Changing a nanobody against a DUF192 protein

The nanobody in this tutorial covers a patch of a DUF192 domain-containing protein from Pseudoalteromonas, where strands and neighboring loops present aromatic, aliphatic and polar side chains beside a helical stretch. Every structure and every effect on binding described here is computed rather than measured.

Target: MTCSVFNHQLKTTAGHTVCNLFIANTWWLRLRGLLGRTLSENDGLLITPCNSVHMLGMRYAIDVIYLNKQNTIIKIVKNLRPWQFSACGKACKVIELSIKNGNTKTLKVGDNLIIE

Starting binder: QVQLQESGGGLVQAGGSLRLSCAASGNTDGIFFMGWYRQAPGKEREFVAGILLGEPVYADSVKGRFTISRDNAKNTVYLQMNSLKPEDTAVYYCAAVLFGSFRMYWGQGTQVTVSS

In silico complex, binder last:
Amino acid sequence: MTCSVFNHQLKTTAGHTVCNLFIANTWWLRLRGLLGRTLSENDGLLITPCNSVHMLGMRYAIDVIYLNKQNTIIKIVKNLRPWQFSACGKACKVIELSIKNGNTKTLKVGDNLIIE
Amino acid sequence: QVQLQESGGGLVQAGGSLRLSCAASGNTDGIFFMGWYRQAPGKEREFVAGILLGEPVYADSVKGRFTISRDNAKNTVYLQMNSLKPEDTAVYYCAAVLFGSFRMYWGQGTQVTVSS
């Protein structure tokens, strides 16, 4: 493969890039990807539609951002560990990030994000 | 929808044994994980043991003392708990995850109390 599958971007409304983004719209693609590889520091996984995360069989922790339909952050979960779970009933999108992503430190509930 | 019903909880002295059962009903096709979490008062729900893609997996704290098994014909998992300790005292919840879903299904829980 000569192309990255992380061909979208997650950005703030100020234009700052949070991560390169892979959009997973099937459950099995997420399961295959996460069980077989680690998420690199600047890459993220968008799962839609989705309002929950389970860390079954994972070997590393992640950060999780929950978005509503307007791409507003409605919940942030830092350092979700293997075998843990999380949910946000009002979310329709989930973003999974490396816990080492430094571009997320200023993100807060209520911020809007842009998916390009 | 999947419904999960736990049974087999109770009061037992330290060093004793209990066997928990969890029966799955409803739309159970495609369950790829069935297992047990537990929650002590004031603590987060934590993983105990499960069958993930047919393979038993155990939390370190119960390895060697607990054994999980599954009867696929009955969609039922069993947790044999031996050498019980007071720190095993918790509500034990059955959990299941199906292919094609990011959602974790939960039972109502069964109390296990281990007296010293």

Residues are numbered sequentially along each chain, not by an antibody scheme. At the start, binder F33, F47 and V57 surround target W83, while binder Y37 hydrogen bonds to its backbone. Binder Y37, R45, M104 and W106 meet target F85, and the CDR3 loop reaches across target H54 and L56 toward W27. Each mutant is compared with the parent sequence, meaning the best design so far.

The first mutant combines F99R and M104P in CDR3. Binder F99 rests on target W27, and M104 on target H54 and F85. Modeling suggests that the binder gains affinity, and both changes enter the parent sequence. R99 finds no lasting partner, while P104 keeps F85. Binder Y37 and L52 now lie against target W83, and binder E44 forms a salt bridge with target R81, although binder R45, V97 and F102 each give up an interaction. Proline may help by stiffening the loop, but neither change is tested alone.

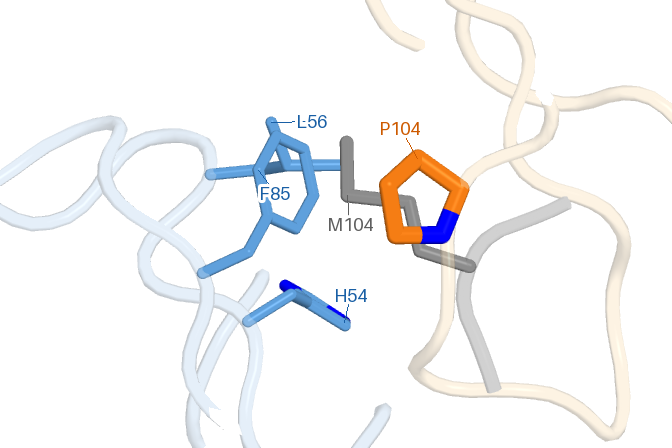
M104P beside target H54, L56 and F85, with the old side chain in gray, the new one in orange and target residues in blue. In every panel, a dashed line is a polar contact in that particular model; some don't hold up in repeat predictions, and the text doesn't count them.

R103V replaces a CDR3 arginine that only grazes target N51, S52, A87 and G89. The change is expected to leave the complex about as strong, so R103 stays. Valine merely brushes A87, and is perhaps too short to offer anything new.

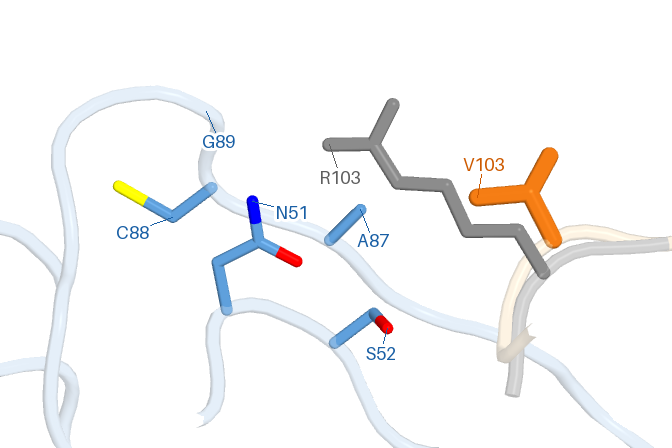
R103V with target N51, S52, A87, C88 and G89.

F102N alters a CDR3 ring that, in the current parent sequence, lies among target T26, L29, R30, C50, S52, V53 and H54. When you put it into the binder, predicted affinity rises, and N102 is kept. Asparagine sits against S52, V53 and H54 and hydrogen bonds to the S52 backbone. A slimmer, polar side chain probably suits this strand better than a bulky ring, even though it touches less of the target.

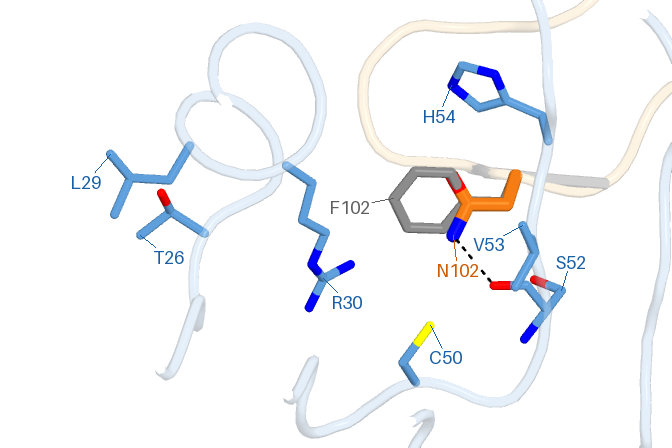
F102N with target T26, L29, R30, C50, S52, V53 and H54.

V57I and V97I each add a carbon to a binder valine. V57 in CDR2 touches target W83, and V97 in CDR3 touches target L56 and F85. Swapping them in is predicted to leave a far weaker binder, and both valines stay. The mutant cannot be placed reliably on the target, so there are no contacts to explain the loss. Crowding at 97 is only a guess.

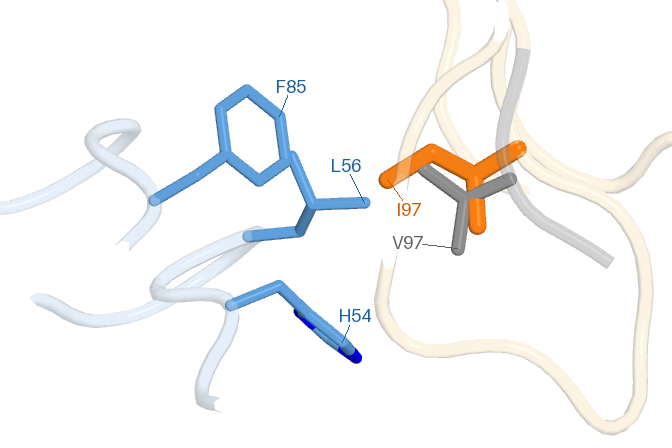
V97I with target H54, L56 and F85.

R103L returns to the CDR3 arginine, which now only skims target S52. Against the parent sequence, the computed outcome is positive for binding, and L103 is carried forward. Leucine settles onto target S52 and A87, and neighboring binder N102 gains a further hydrogen bond to S52. Being nonpolar and longer than valine, leucine plausibly fills space that neither valine nor arginine uses well.

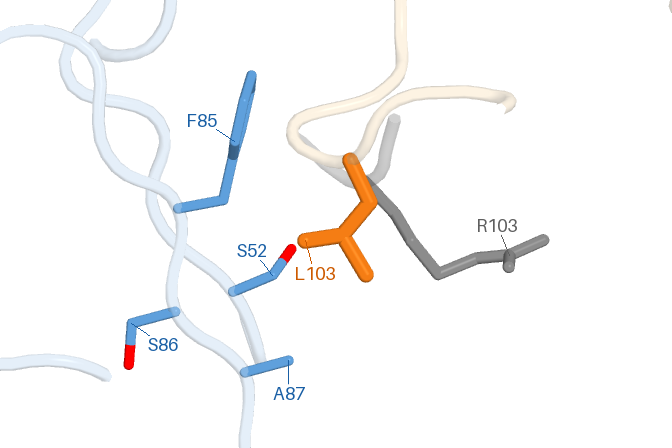
R103L with target S52, F85, S86 and A87.

F33L changes the CDR1 ring that spans target L56 and W83. This variant probably binds far less strongly, according to the prediction, and is dropped. Leucine holds L56 but misses W83, and binder L52 loses its own contact with L56. The broad ring seems needed to bridge this hydrophobic patch and support its neighbor.

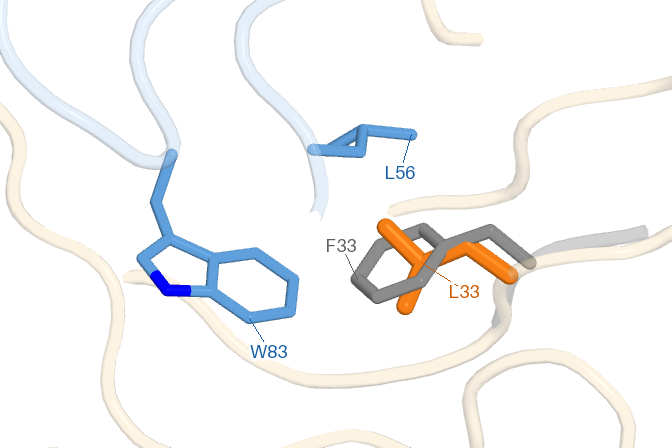
F33L with target L56 and W83.

L52D puts an acid in place of a CDR2 leucine nestled among target L34, L56 and W83. Modeling suggests that the binder loses much of its affinity, so L52 remains. Aspartate makes no persistent contact, and the bridge from binder E44 to target R81 disappears. A charge is costly to strip of water, and these greasy neighbors likely offer little in return.

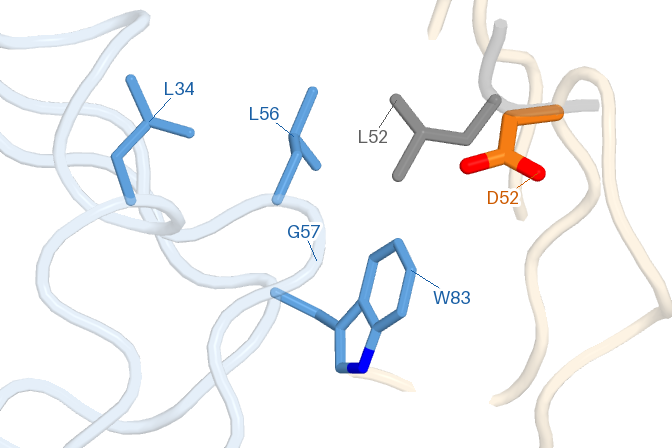
L52D with target L34, L56, G57 and W83.

R99Y replaces a CDR3 arginine with no regular partner on the target. The strength of the complex is expected to be about unchanged, and R99 stays. Tyrosine finds no partner either, so offering a ring does not by itself create a contact.

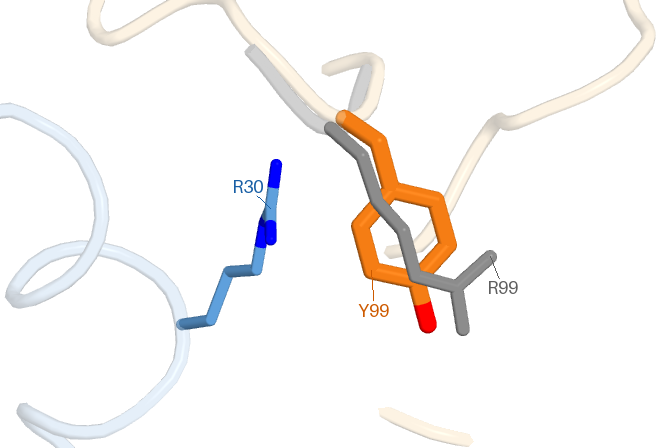
R99Y with target R30.

G100T and N102G come together in CDR3. Binder G100 grazes target R30, while N102 lies along target S52, V53 and H54 and hydrogen bonds to S52. With both in the binder, predicted affinity falls, and the parent sequence stands. T100 does not engage the target, G102 keeps only a backbone hydrogen bond to S52, and binder L52 leaves target W83. Losing the asparagine side chain is a likely cause, but threonine may also restrict the loop.

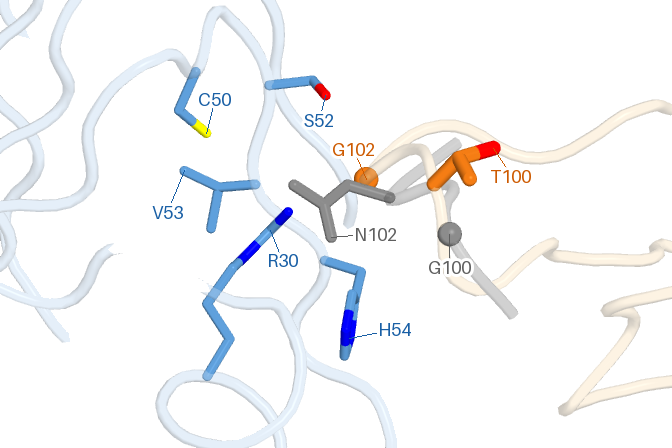
N102G and G100T with target R30, C50, S52, V53 and H54.

The next mutant carries L53I, N102Y and P104S. Binder L53 in CDR2 touches target L34, N102 holds the target strand at S52, and P104 rests on target F85. Swapping in all three is expected to give a much weaker binder, and none is kept. No trustworthy bound structure emerges, so the cause is uncertain. A ring at 102 has already fared worse than asparagine, but either other change could contribute.

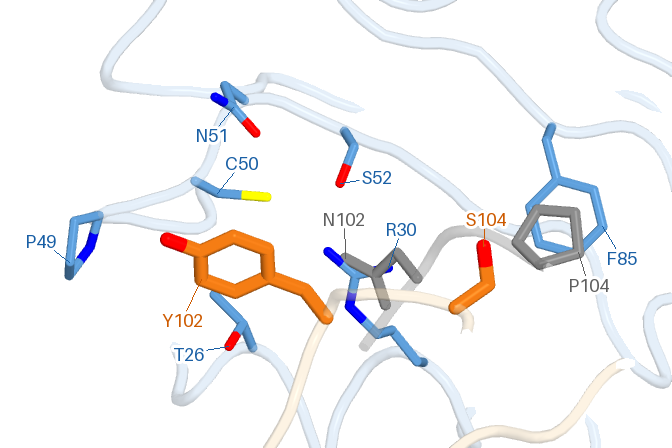
N102Y and P104S with target T26, R30, P49, C50, N51, S52 and F85.

S101K lengthens a CDR3 serine that lightly touches target R30 and H54. The computed outcome is essentially flat for binding, and S101 stays. Lysine only skims H54, suggesting that its extra length and charge are left mostly in solvent.

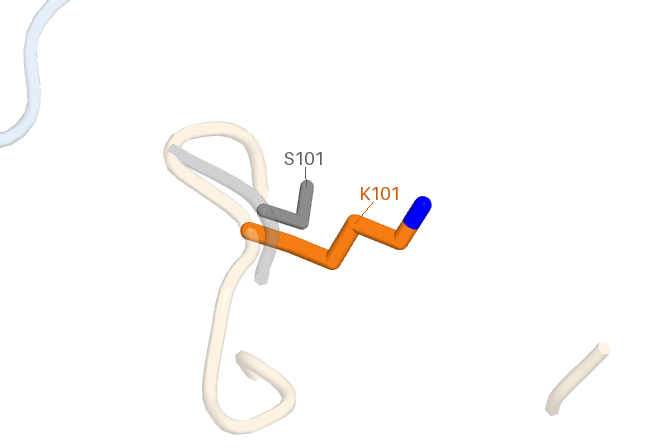
S101K, with no target residue near enough to be drawn.

R99L puts an aliphatic side chain in place of the unpartnered CDR3 arginine. The prediction is that this variant binds about as strongly, so the parent sequence is retained. Leucine also stays clear of the target. Charged, aromatic and aliphatic residues all perform alike here, as one would expect of an exposed position.

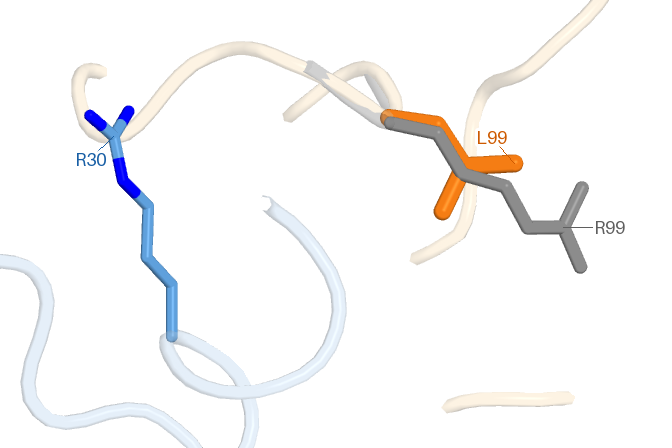
R99L with target R30.

L53Y, E55R and V57Y all fall in CDR2. Binder L53 touches target L34, E55 has no stable contact, and V57 touches target W83. Modeling suggests a gain in affinity, and all three join the parent sequence. Y53 and Y57 keep the same partners, R55 remains free, and the salt bridge from binder E44 to target R81 is lost. Larger rings may cover L34 and W83 more fully, but the charge reversal could also matter, and the credit cannot be divided.

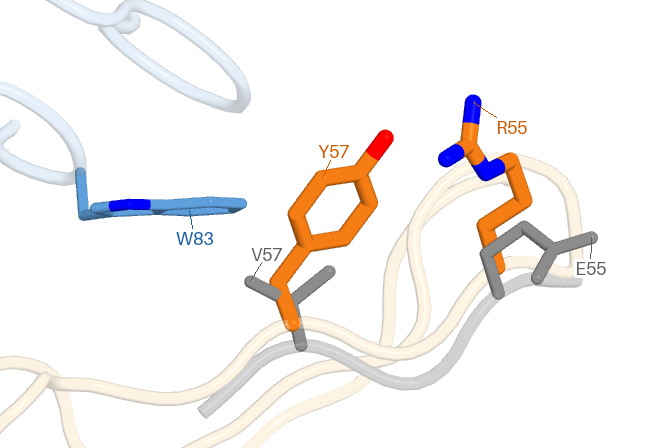
V57Y and E55R with target W83.

F33S and N102T alter the binder ring over target L56 and W83 and the asparagine along target S52, V53 and H54. The pair is expected to weaken the complex greatly and is discarded. S33 scarcely reaches its partners. T102 keeps its neighbors and a hydrogen bond to S52, but loses the bond to that residue's backbone. Given the result for F33L, the missing ring is the likelier cause, though threonine may add to it.

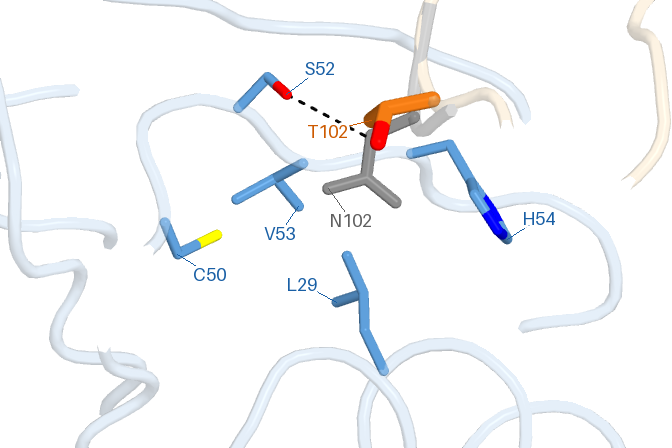
N102T with target L29, C50, S52, V53 and H54.

N102Q extends by one carbon the binder amide that hydrogen bonds to target S52. When you put it in, predicted affinity roughly holds, and N102 stays. Glutamine loses the hydrogen bonds, but still lies against target S52, V53 and H54 and reaches target L29. The added contact may offset the loss, so a good fit here apparently does not depend on those particular bonds.

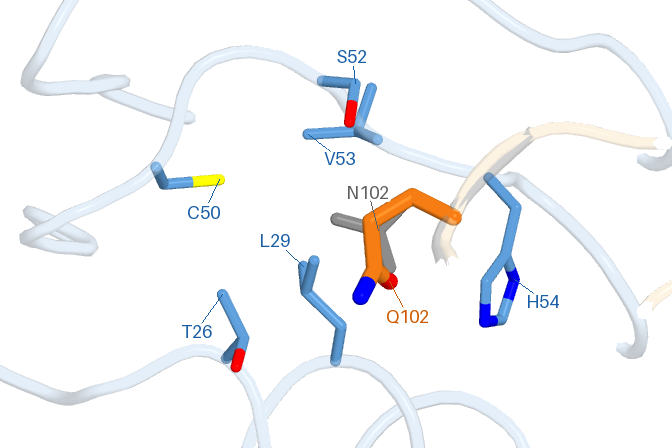
N102Q with target T26, L29, C50, S52, V53 and H54.

Y53F, N102G and L103G remove a hydroxyl and two side chains. Binder Y53 touches target L34, N102 follows the target strand from S52 to H54, and L103 covers target S52 and A87. Swapping them in leaves a weaker binder in the prediction, and the parent sequence stands. F53 shifts to target L31 and L35, G102 keeps only a backbone hydrogen bond to S52, and G103 hardly reaches it. Binder F32 and R99 pick up target H54 and W27 respectively, while binder Y37 stops pressing on target W83. The new contacts seem unable to repay the loss along the strand.

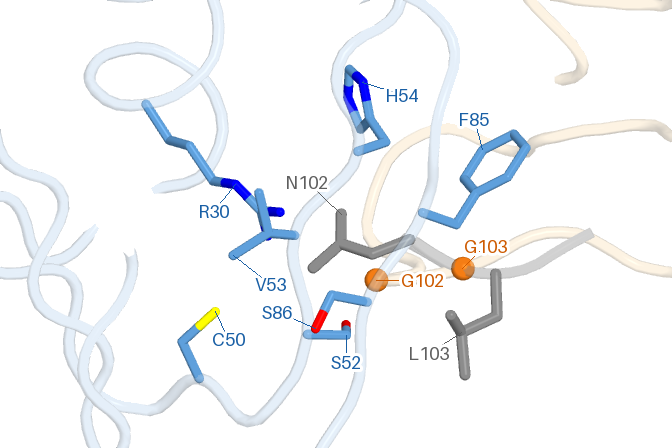
N102G and L103G with target R30, C50, S52, V53, H54, F85 and S86.

Another mutant pairs N102G and L103G, at the binder positions flanking target S52, with S101E, where serine brushes target H54. The computed outcome is negative for binding, and the changes are dropped. E101 and G103 make no lasting contact and G102 just grazes S52, although the bridge from binder E44 to target R81 returns. The glycine pair is common to this mutant and the previous one, which points to lost side chains or a floppier loop.

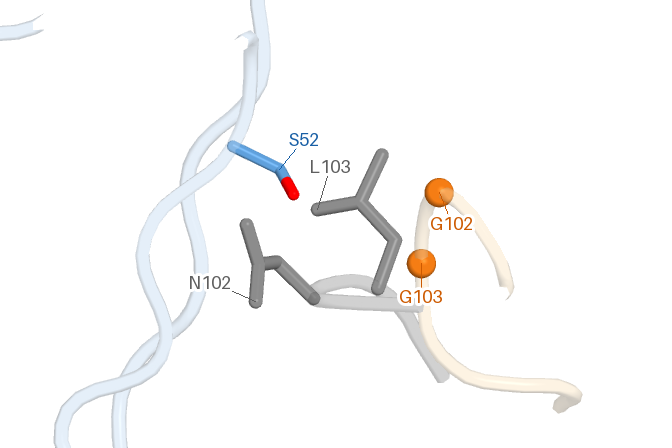
N102G and L103G with target S52, the old binder laid onto the new pose.

Y53W, Y57T and V97R change binder residues that touch target L34, target W83, and target L56 and F85, respectively. This variant is predicted to bind far less strongly and is not kept. W53 loses L34, while T57 still meets W83. R97 lies against target H54, L56 and F85, and binder N102 loses its hydrogen bonds to target S52 and its contact with V53. A long, charged side chain in this largely nonpolar spot may displace CDR3, but the CDR2 changes could share the blame.

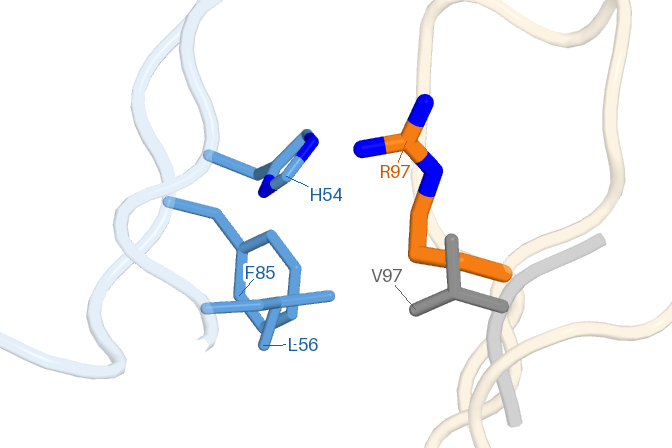
V97R with target H54, L56 and F85.

The best design overall is the parent sequence carrying L53Y, E55R, V57Y, F99R, F102N, R103L and M104P. It is predicted to bind far better than the starting binder, with a confidently modeled interface.

Final binder: QVQLQESGGGLVQAGGSLRLSCAASGNTDGIFFMGWYRQAPGKEREFVAGILYGRPYYADSVKGRFTISRDNAKNTVYLQMNSLKPEDTAVYYCAAVLRGSNLPYWGQGTQVTVSS

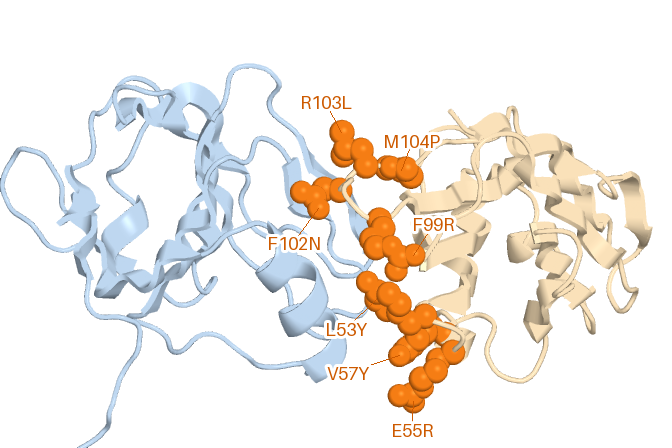
The final complex, with the target in pale blue, the binder in pale orange and side chains that differ from the start as orange spheres.

For this target, the predictions favor hydrophobic cover over L56, W83 and F85. Binder F33 and L52 carry the clearest evidence: keep an aromatic ring at 33 and a nonpolar side chain at 52. Binder F32, Y37, F47, V97, P104 and W106 complete that cover, with Y37 also bonding to the backbone of target W83. Tyrosines at binder 53 and 57 suit target L34 and W83, though they are favored only as part of a group.

Along target S52 to H54, the predictions favor an amide, asparagine or glutamine, at binder 102, followed by leucine at 103 to reach target A87. Binder 99 and 101 tolerate the substitutions tested singly, and the salt bridge from binder E44 appears dispensable. Avoid shrinking 33, placing an acid at 52 or putting a ring at 102. Glycines at 102 and 103 and larger residues at 97 also look unfavorable, although that evidence comes only from combined changes.